# Fitting an antibody to a charged helical surface

How does a binder grip a helical surface where a few hydrophobic side chains lie among many acids and bases? It must cover the oily patches without stranding charged groups away from water. Here the target is a DUF2018 family protein from Campylobacterales, and the binder is an antibody Fv.

Target sequence: MSELQYLPLLNVEYFKAFNNTENIEIQNAVKISLMMVKGFREILDELNFDEEKLRTLQFNLDDNYEVVEEIFKTMNESEIKKNLDDLLTQMVKLEMEIGDLILEHRHAS

Starting Fv: VH: EVQLVESGGGVVQPGGSLRLSCAASGFTFSDYDMHWVRQAPGKGLEWVSVIYSNTDKSYYADSVKGRFSISRDDSKNSLYLQMNSLRTEDTALYYCAKDIDVELMTSSSDLGTFDVWGQGTTVTVSS VL: QSVLTQPPSASGTPGQRVTISCSGSSSNFRYGNINWYQQLPGTAPKLLIYSNNKRPSGVPDRFSGSKSGTSASLAISGLQSEDEADYYCAAGLFSNKAVFGGGTKLTVL

The two are predicted to dock like this:
């Protein structure tokens, strides 16, 4: 398994930025995103490729993306909105990395 | 000669059920993710559901989640859509669609591109 | 949910070049590939363009696609009467979901 190039760096500073917002949906989406990154890391640490786990993670990440994006579209310009745009971008990059691993494995077959 | 042929459409009352089928030929059905896409009369295309080629996993548009169930039988080269609790807004032409050949792809973002479509089967939900 | 915006209609005369736009504001649109479908009257959609600008076998080279940031375009050069159809842009999300634009009805005058 090759090292992932664009795995997002979700950290406590992201969480702090969103904890200062009243929007609990954003706070939950950030927590879920951190858990998804951890879950992806755990799948990568396994010795066997598991497409089903990767697809499940990918679909859950997409669902979380939709929640965050709907909130983002309603926001005025702000530092929180910029941070949320970065979070949305990192979720897409993670989905791309997962998809590329699946395609790489399908090509080898 | 790649072909998808849908069947099972009809007229039902709201709250009713229908089961759609899609017969596939001309390609190795078990290698491809398969989809249902619908088109209400005079309207655009709406993705409905996907079932993956190598798992029992399936996913649904929010508008049908909990009411529709997609399934496949690789031994019969067949895709199915069980539609329950039908509503008038489910009235549409339902297409079976094959996800893009891996050889054509330049990125994983090409997944969800449909290179083969069936002719569709009509579902009408009316009182 | 992601929205792809197309003009509801377009028109041209035989021999002209016509473009149909598609725009989206989401991160999926910015980083993902766009595809286009042609739907002739009374028929199923047909894949016309994939990966932003690639043509499947059998699609004439007078059809071309491009994508830049939040905007994508389908161009038809040497317009012919048989090009009269509905055209849809679409984006595949990495979890294999598809999002379609509202469609553009092209009239050949």
């Amino acid at each position: 398994m090759s090292e992932l190039q664009y795995l997002p760096l979700l950290n406590v500073e992201y969480f702090k930025a969103f904890n200062n917002t009243e929007n609990i949906e954003i706070q939950n989406a950030v927590k879920i995103s951190l858990m998804m990154v951890k879950g992806f890391r755990e799948i990568l640490d396994e010795l066997n490729f598991d497409e089903e786990k990767l697809r499940t993670l990918q679909f859950n990440l997409d669902d979380n993306y939709e929640v965050v994006e709907e909130i983002f579209k309603t926001m005025n310009e702000s530092e929180i909105k910029k941070n949320l745009d970065d979070l949305l971008t990192q979720m897409v990059k993670l989905e791309m990395e997962i998809g590329d691993l699946i395609l790489e494995h399908r090509h080898a077959s | 000669e790649v072909q998808l042929v849908e069947s099972g459409g009809g007229v039902v009352q709201p709250g009713g059920s229908l089961r759609l089928s899609c017969a596939a030929s001309g390609f190795t059905f078990s290698d491809y993710d398969m989809h249902w896409v619908r088109q209400a009369p005079g309207k655009g295309l709406e993705w409905v559901s996907v079932i993956y080629s190598n798992t029992d996993k399936s996913y649904y548009a929010d508008s049908v989640k909990g009411r529709f169930s997609i399934s496949r039988d690789d031994s019969k080269n067949s895709l199915y859509l069980q539609m329950n609790s039908l509503r008038t807004e489910d009235t549409a032409l339902y297409y079976c669609a094959k996800d893009i050949d891996v050889e054509l792809m330049t990125s994983s973002s090409d997944l969800g591109t449909f290179d083969v479509w069936g002719q569709g089967t009509t579902v009408t939900v009316s009182s | 949910q992601s929205v792809l915006t197309q003009p509801p209609s377009a028109s041209g005369t035989p021999g002209q070049r016509v473009t149909i736009s598609c725009s989206g504001s989401s991160s999926n649109f910015r980083y993902g590939n766009i595809n286009w479908y042609q739907q002739l009257p009374g028929t199923a959609p047909k894949l016309l363009i994939y990966s932003n600008n690639k043509r499947p076998s059998g699609v004439p080279d007078r059809f071309s696609g491009s994508k830049s940031g939040t905007s994508a375009s389908l161009a038809i050069s040497g317009l012919q009467s048989e090009d009269e159809a509905d055209y849809y842009c679409a984006a595949g999300l990495f979890s294999n979901k598809a999002v379609f634009g509202g469609g553009t009805k092209l009239t050949v005058l």

All structures and changes in binding come from computation, not experiment. H: and L: mark the binder's heavy and light chains, each numbered sequentially; unprefixed residues, such as L103, belong to the target. Each variant is built on the best design so far, called the template.

## 1. H:S108→K

Introduced into the binder, H:S108→K compromises predicted affinity. This CDR-H3 serine sits against G99 and D100, hydrogen-bonding to D100 and the M96 backbone. Lysine yields no reliable pose; it may be too long here, despite the nearby acid.

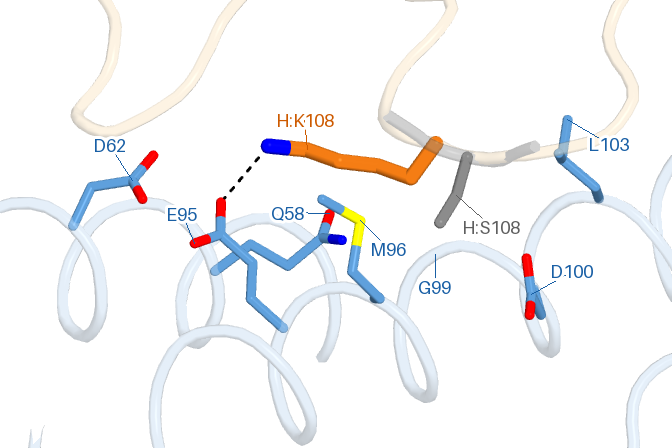
H:S108→K near M96, G99 and D100, with the old side chain gray, the new one orange and target residues blue. These views use one predicted model apiece and draw its polar contacts as dashes; the text follows the consensus of the predictions, so the two can differ.

## 2. L:N28→D and L:L93→D

With L:N28→D and L:L93→D, modelled binding suffers. In the template, L:N28 in CDR-L1 rests on Y65, while L:L93 in CDR-L3 has no consistent partner. The variant cannot be placed confidently. Repulsion from D62 and E66 is plausible, but neither mutation can be blamed alone.

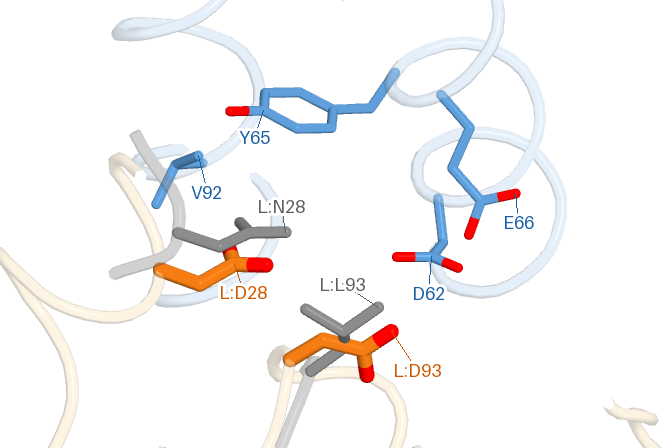
L:N28→D and L:L93→D, with D62, Y65, E66 and V92.

## 3. H:L111→W

A check of H:L111→W shows predicted affinity going up. The CDR-H3 leucine lies against L103, whereas tryptophan finds no stable contact in this model. Hydrogen bonds from H:S53 to R106 and from H:S108 to M96 also disappear, as does L:N28 packing with Y65. The contacts do not explain the gain, but this variant becomes the template.

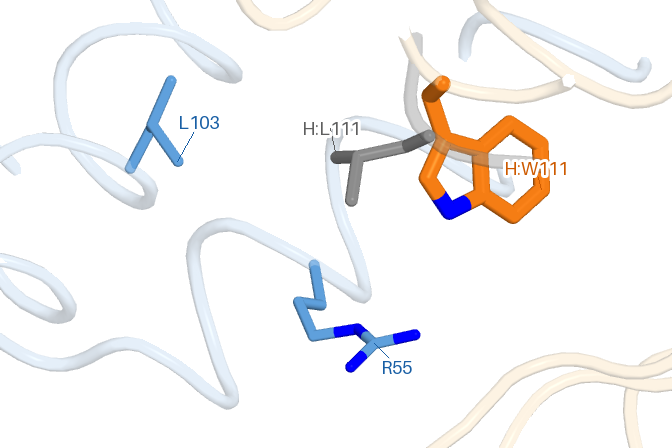
H:L111→W, with R55 and L103.

## 4. H:T55→V

H:T55→V is expected to leave complex formation essentially unaffected. The CDR-H2 threonine only grazes R55, and the similarly sized valine leans on E51, suggesting that the hydroxyl matters little. Threonine stays.

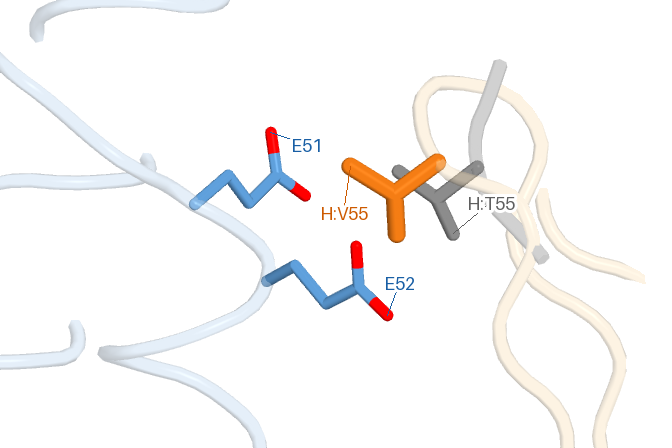
H:T55→V near E51 and E52, with the old binder overlaid on the new pose.

## 5. H:Y59→F and H:S107→F

Under H:Y59→F and H:S107→F, computed affinity moves downward. The pose shifts, and the ring at H:59 in CDR-H2 leaves target F59 for R106. In CDR-H3, H:S107 brushes M96, D100 and L103, but its replacement brushes only D100. L:Y31 also loses T89, and L:F94 loses V92. Either mutation could drive the rearrangement, and neither is kept.

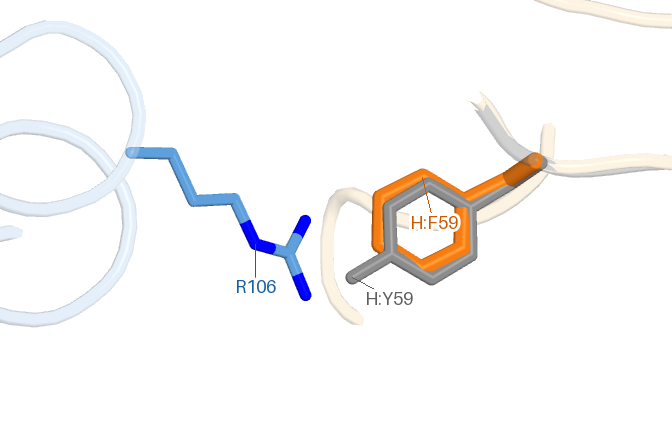
H:Y59→F beside R106, with the old binder overlaid on the new pose.

## 6. L:N96→P

At a glance, L:N96→P seems binding-neutral in the prediction. The CDR-L3 asparagine skims D62 and proline skims R55, so little appears to depend on either. The template is unchanged.

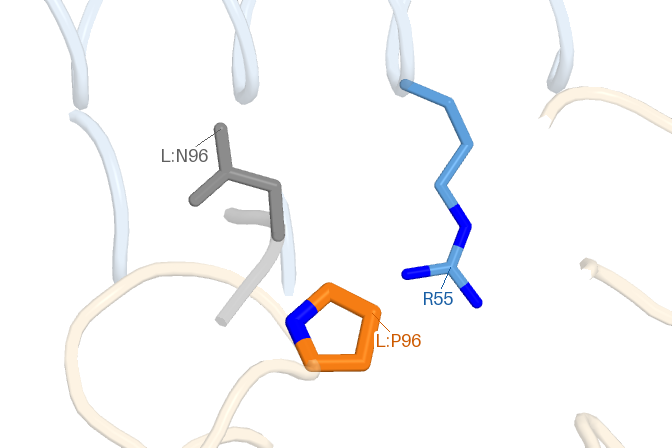
L:N96→P beside R55, with the old binder overlaid on the new pose.

## 7. H:M105→I

Introduced into CDR-H3, H:M105→I improves predicted affinity. Both residues pack against L103, but isoleucine adds a backbone hydrogen bond to H107. Elsewhere, H:T55 gains packing with E51 and E52, and H:K57 gains a hydrogen bond to T56. A compact, β-branched side chain may steady the loop better than flexible methionine. The mutation joins the template.

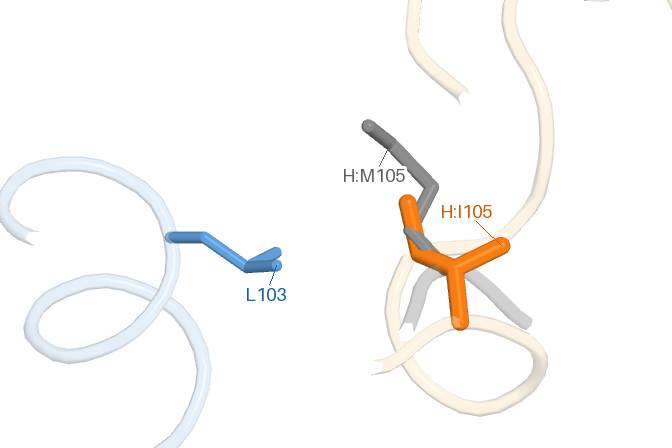
H:M105→I beside L103.

## 8. H:V102→I

As for H:V102→I, modelled binding is about the same. Isoleucine preserves this CDR-H3 valine's packing with L103 and H107 and its backbone hydrogen bond to H107. It also reaches R106, while L:S95 picks up Q58 and D62. Added contacts need not mean a better design, and valine remains.

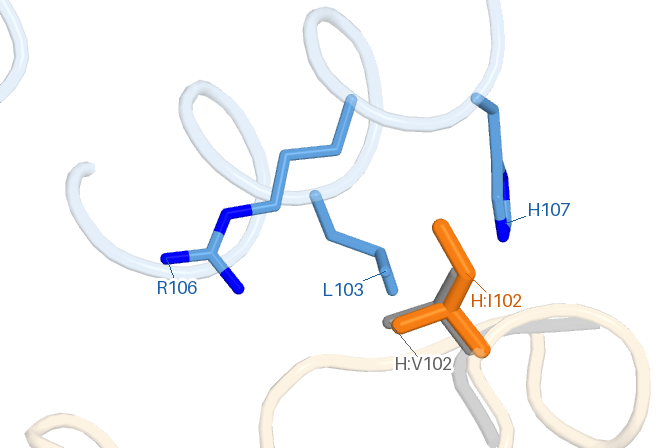
H:V102→I, with L103, R106 and H107.

## 9. H:I105→R

Checking H:I105→R shows predicted affinity sharply down. Arginine still meets L103, but loses the backbone bond to H107 and brings positive charge close to R106. The H:D33 salt bridge to R106 and the H:T55 packing vanish, although L:Y31 gains K93. Charge repulsion probably contributes, and isoleucine stays.

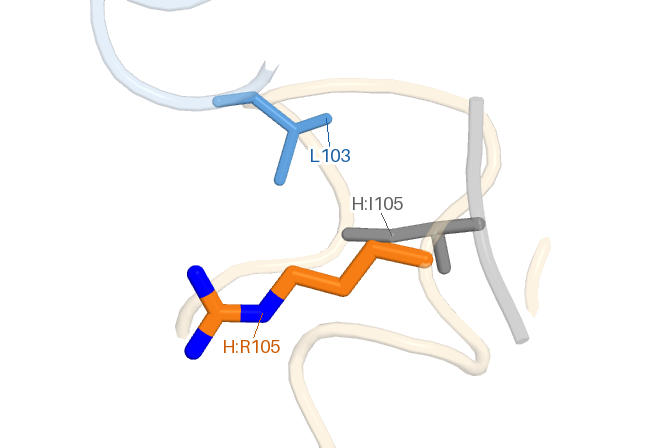
H:I105→R beside L103.

## 10. L:S26→R

L:S26→R is predicted to strongly disfavor complex formation. Both side chains at this CDR-L1 position scarcely reach Y65 and E69, so local contacts offer no explanation. Farther away, the light chain gains contacts with V92, K93 and D62, while H:D33 loses its R106 salt bridge and CDR-H2 loses some packing with E51 and E52. That trade may be costly. The mutation is dropped.

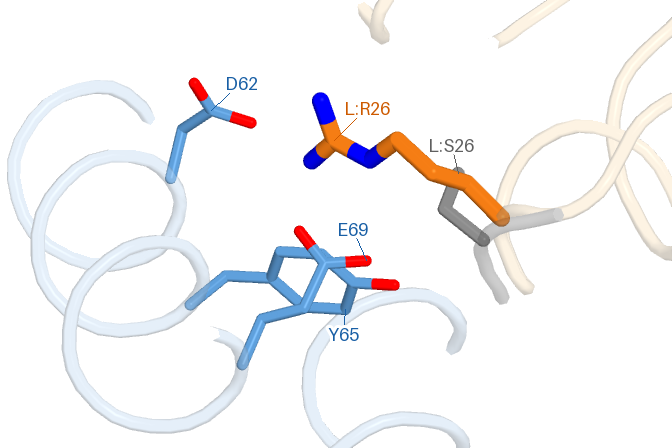
L:S26→R, with D62, Y65 and E69.

## 11. H:I105→Y

Under H:I105→Y, computed affinity falls steeply. Isoleucine engages L103 and H107, whereas tyrosine gives no trustworthy pose to inspect. Alongside methionine and arginine, this suggests that longer or bulkier side chains fit less well here. The template keeps isoleucine.

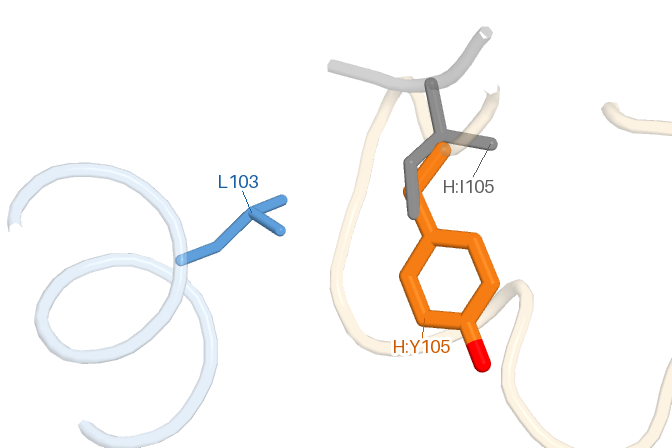
H:I105→Y beside L103.

## 12. H:K57→F

On a quick look, H:K57→F seems neutral for predicted binding. Phenylalanine retains this CDR-H2 lysine's packing with E52 but cannot hydrogen-bond to T56. The ring's broad surface may make up the difference. The mutation is not carried forward.

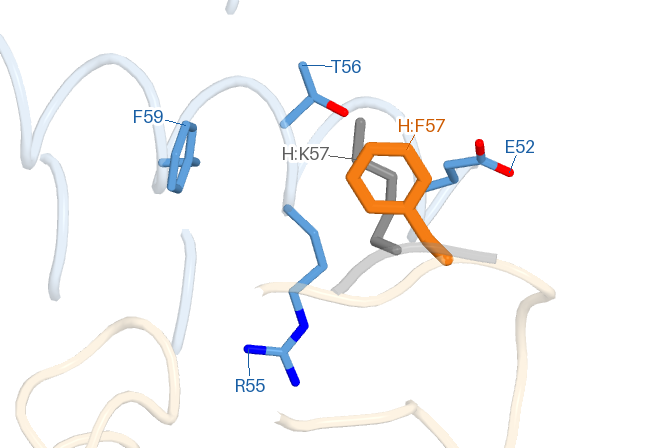
H:K57→F, with E52, R55, T56 and F59.

## 13. H:S108→F

Introduced into the binder, H:S108→F severely compromises predicted affinity. The ring touches Q58, E95, M96 and G99, and the residue's own backbone still bonds to D100, but serine's hydroxyl bonds to M96 and D100 are gone. H:K57 loses E52 and T56 and L:F94 loses Q58, while L:S95 gains E95. As with lysine, the likely lesson is that this spot suits a small hydrogen-bonding side chain. Serine stays.

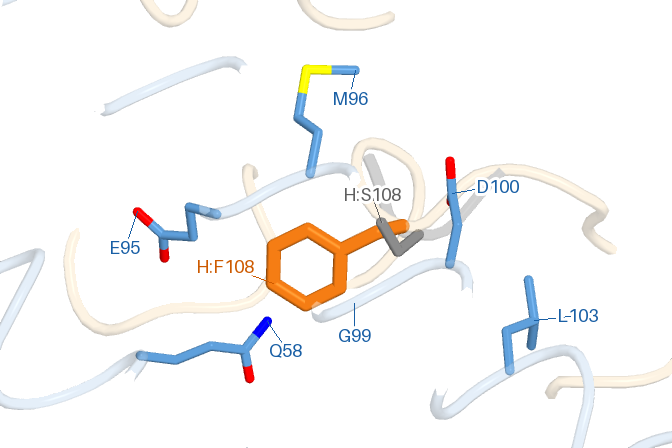
H:S108→F, with Q58, E95, M96, G99 and D100.

## 14. H:K57→Q and L:L93→K

With H:K57→Q and L:L93→K, modelled binding improves. Glutamine keeps the E52 packing and T56 hydrogen bond, and adds a bond to the E52 backbone. At L:93, lysine forms a salt bridge with D62 where leucine has no regular partner. L:S27 gains a hydrogen bond to T89 and L:Y31 gains packing with target K93, although L:R30 loses its salt bridge to D85. Neither mutation is tested alone, so the credit cannot be divided. Both are kept.

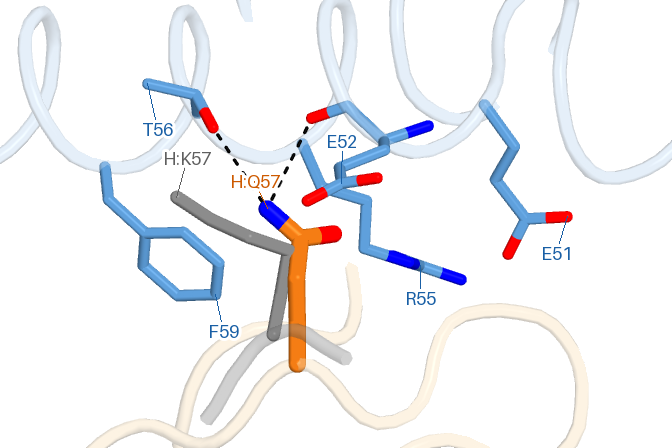
H:K57→Q, with E51, E52, R55, T56 and F59.

## The final design

The best design carries H:K57→Q, H:M105→I, H:L111→W and L:L93→K. It is predicted to bind far better than the starting Fv, with moderate confidence in the modelled interface.

Final Fv: VH: EVQLVESGGGVVQPGGSLRLSCAASGFTFSDYDMHWVRQAPGKGLEWVSVIYSNTDQSYYADSVKGRFSISRDDSKNSLYLQMNSLRTEDTALYYCAKDIDVELITSSSDWGTFDVWGQGTTVTVSS VL: QSVLTQPPSASGTPGQRVTISCSGSSSNFRYGNINWYQQLPGTAPKLLIYSNNKRPSGVPDRFSGSKSGTSASLAISGLQSEDEADYYCAAGKFSNKAVFGGGTKLTVL

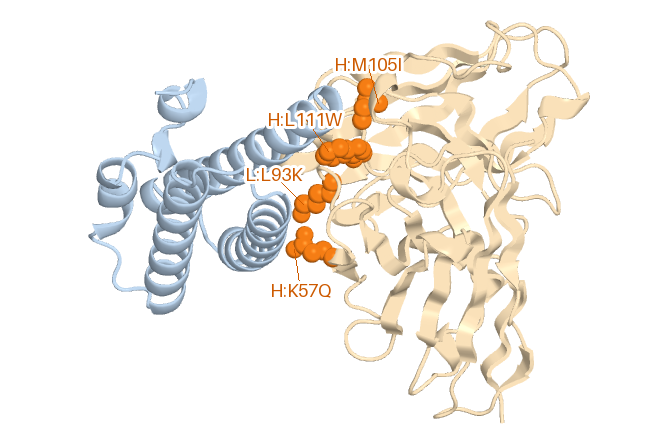
The final complex, with the target pale blue, the binder pale orange and the mutated side chains as orange spheres.

## What this target wants

The predictions favor a hydrophobic CDR-H3 around L103, with compact, branched residues at H:102 and H:105 whose backbones bond to H107. They also favor tryptophan at H:111, which in the final model covers I102, L103 and R106, and a small serine at H:108 against G99 and D100. Aromatic rings provide further packing: H:Y52 and H:Y59 on F59, and L:Y31 and L:F94 around V92.

The favored polar residues complement their neighbors. H:D33 pairs with R106, L:K93 and L:K97 face the D62/E66 acidic patch, and H:Q57 bonds to E52 and T56, although phenylalanine is tolerated there.

The predictions argue against long or bulky residues at H:105 and H:108, positive charge beside R106, and arginine at L:26. Acids at L:28 and L:93, and phenylalanines at H:59 and H:107, are also disfavored, at least as pairs.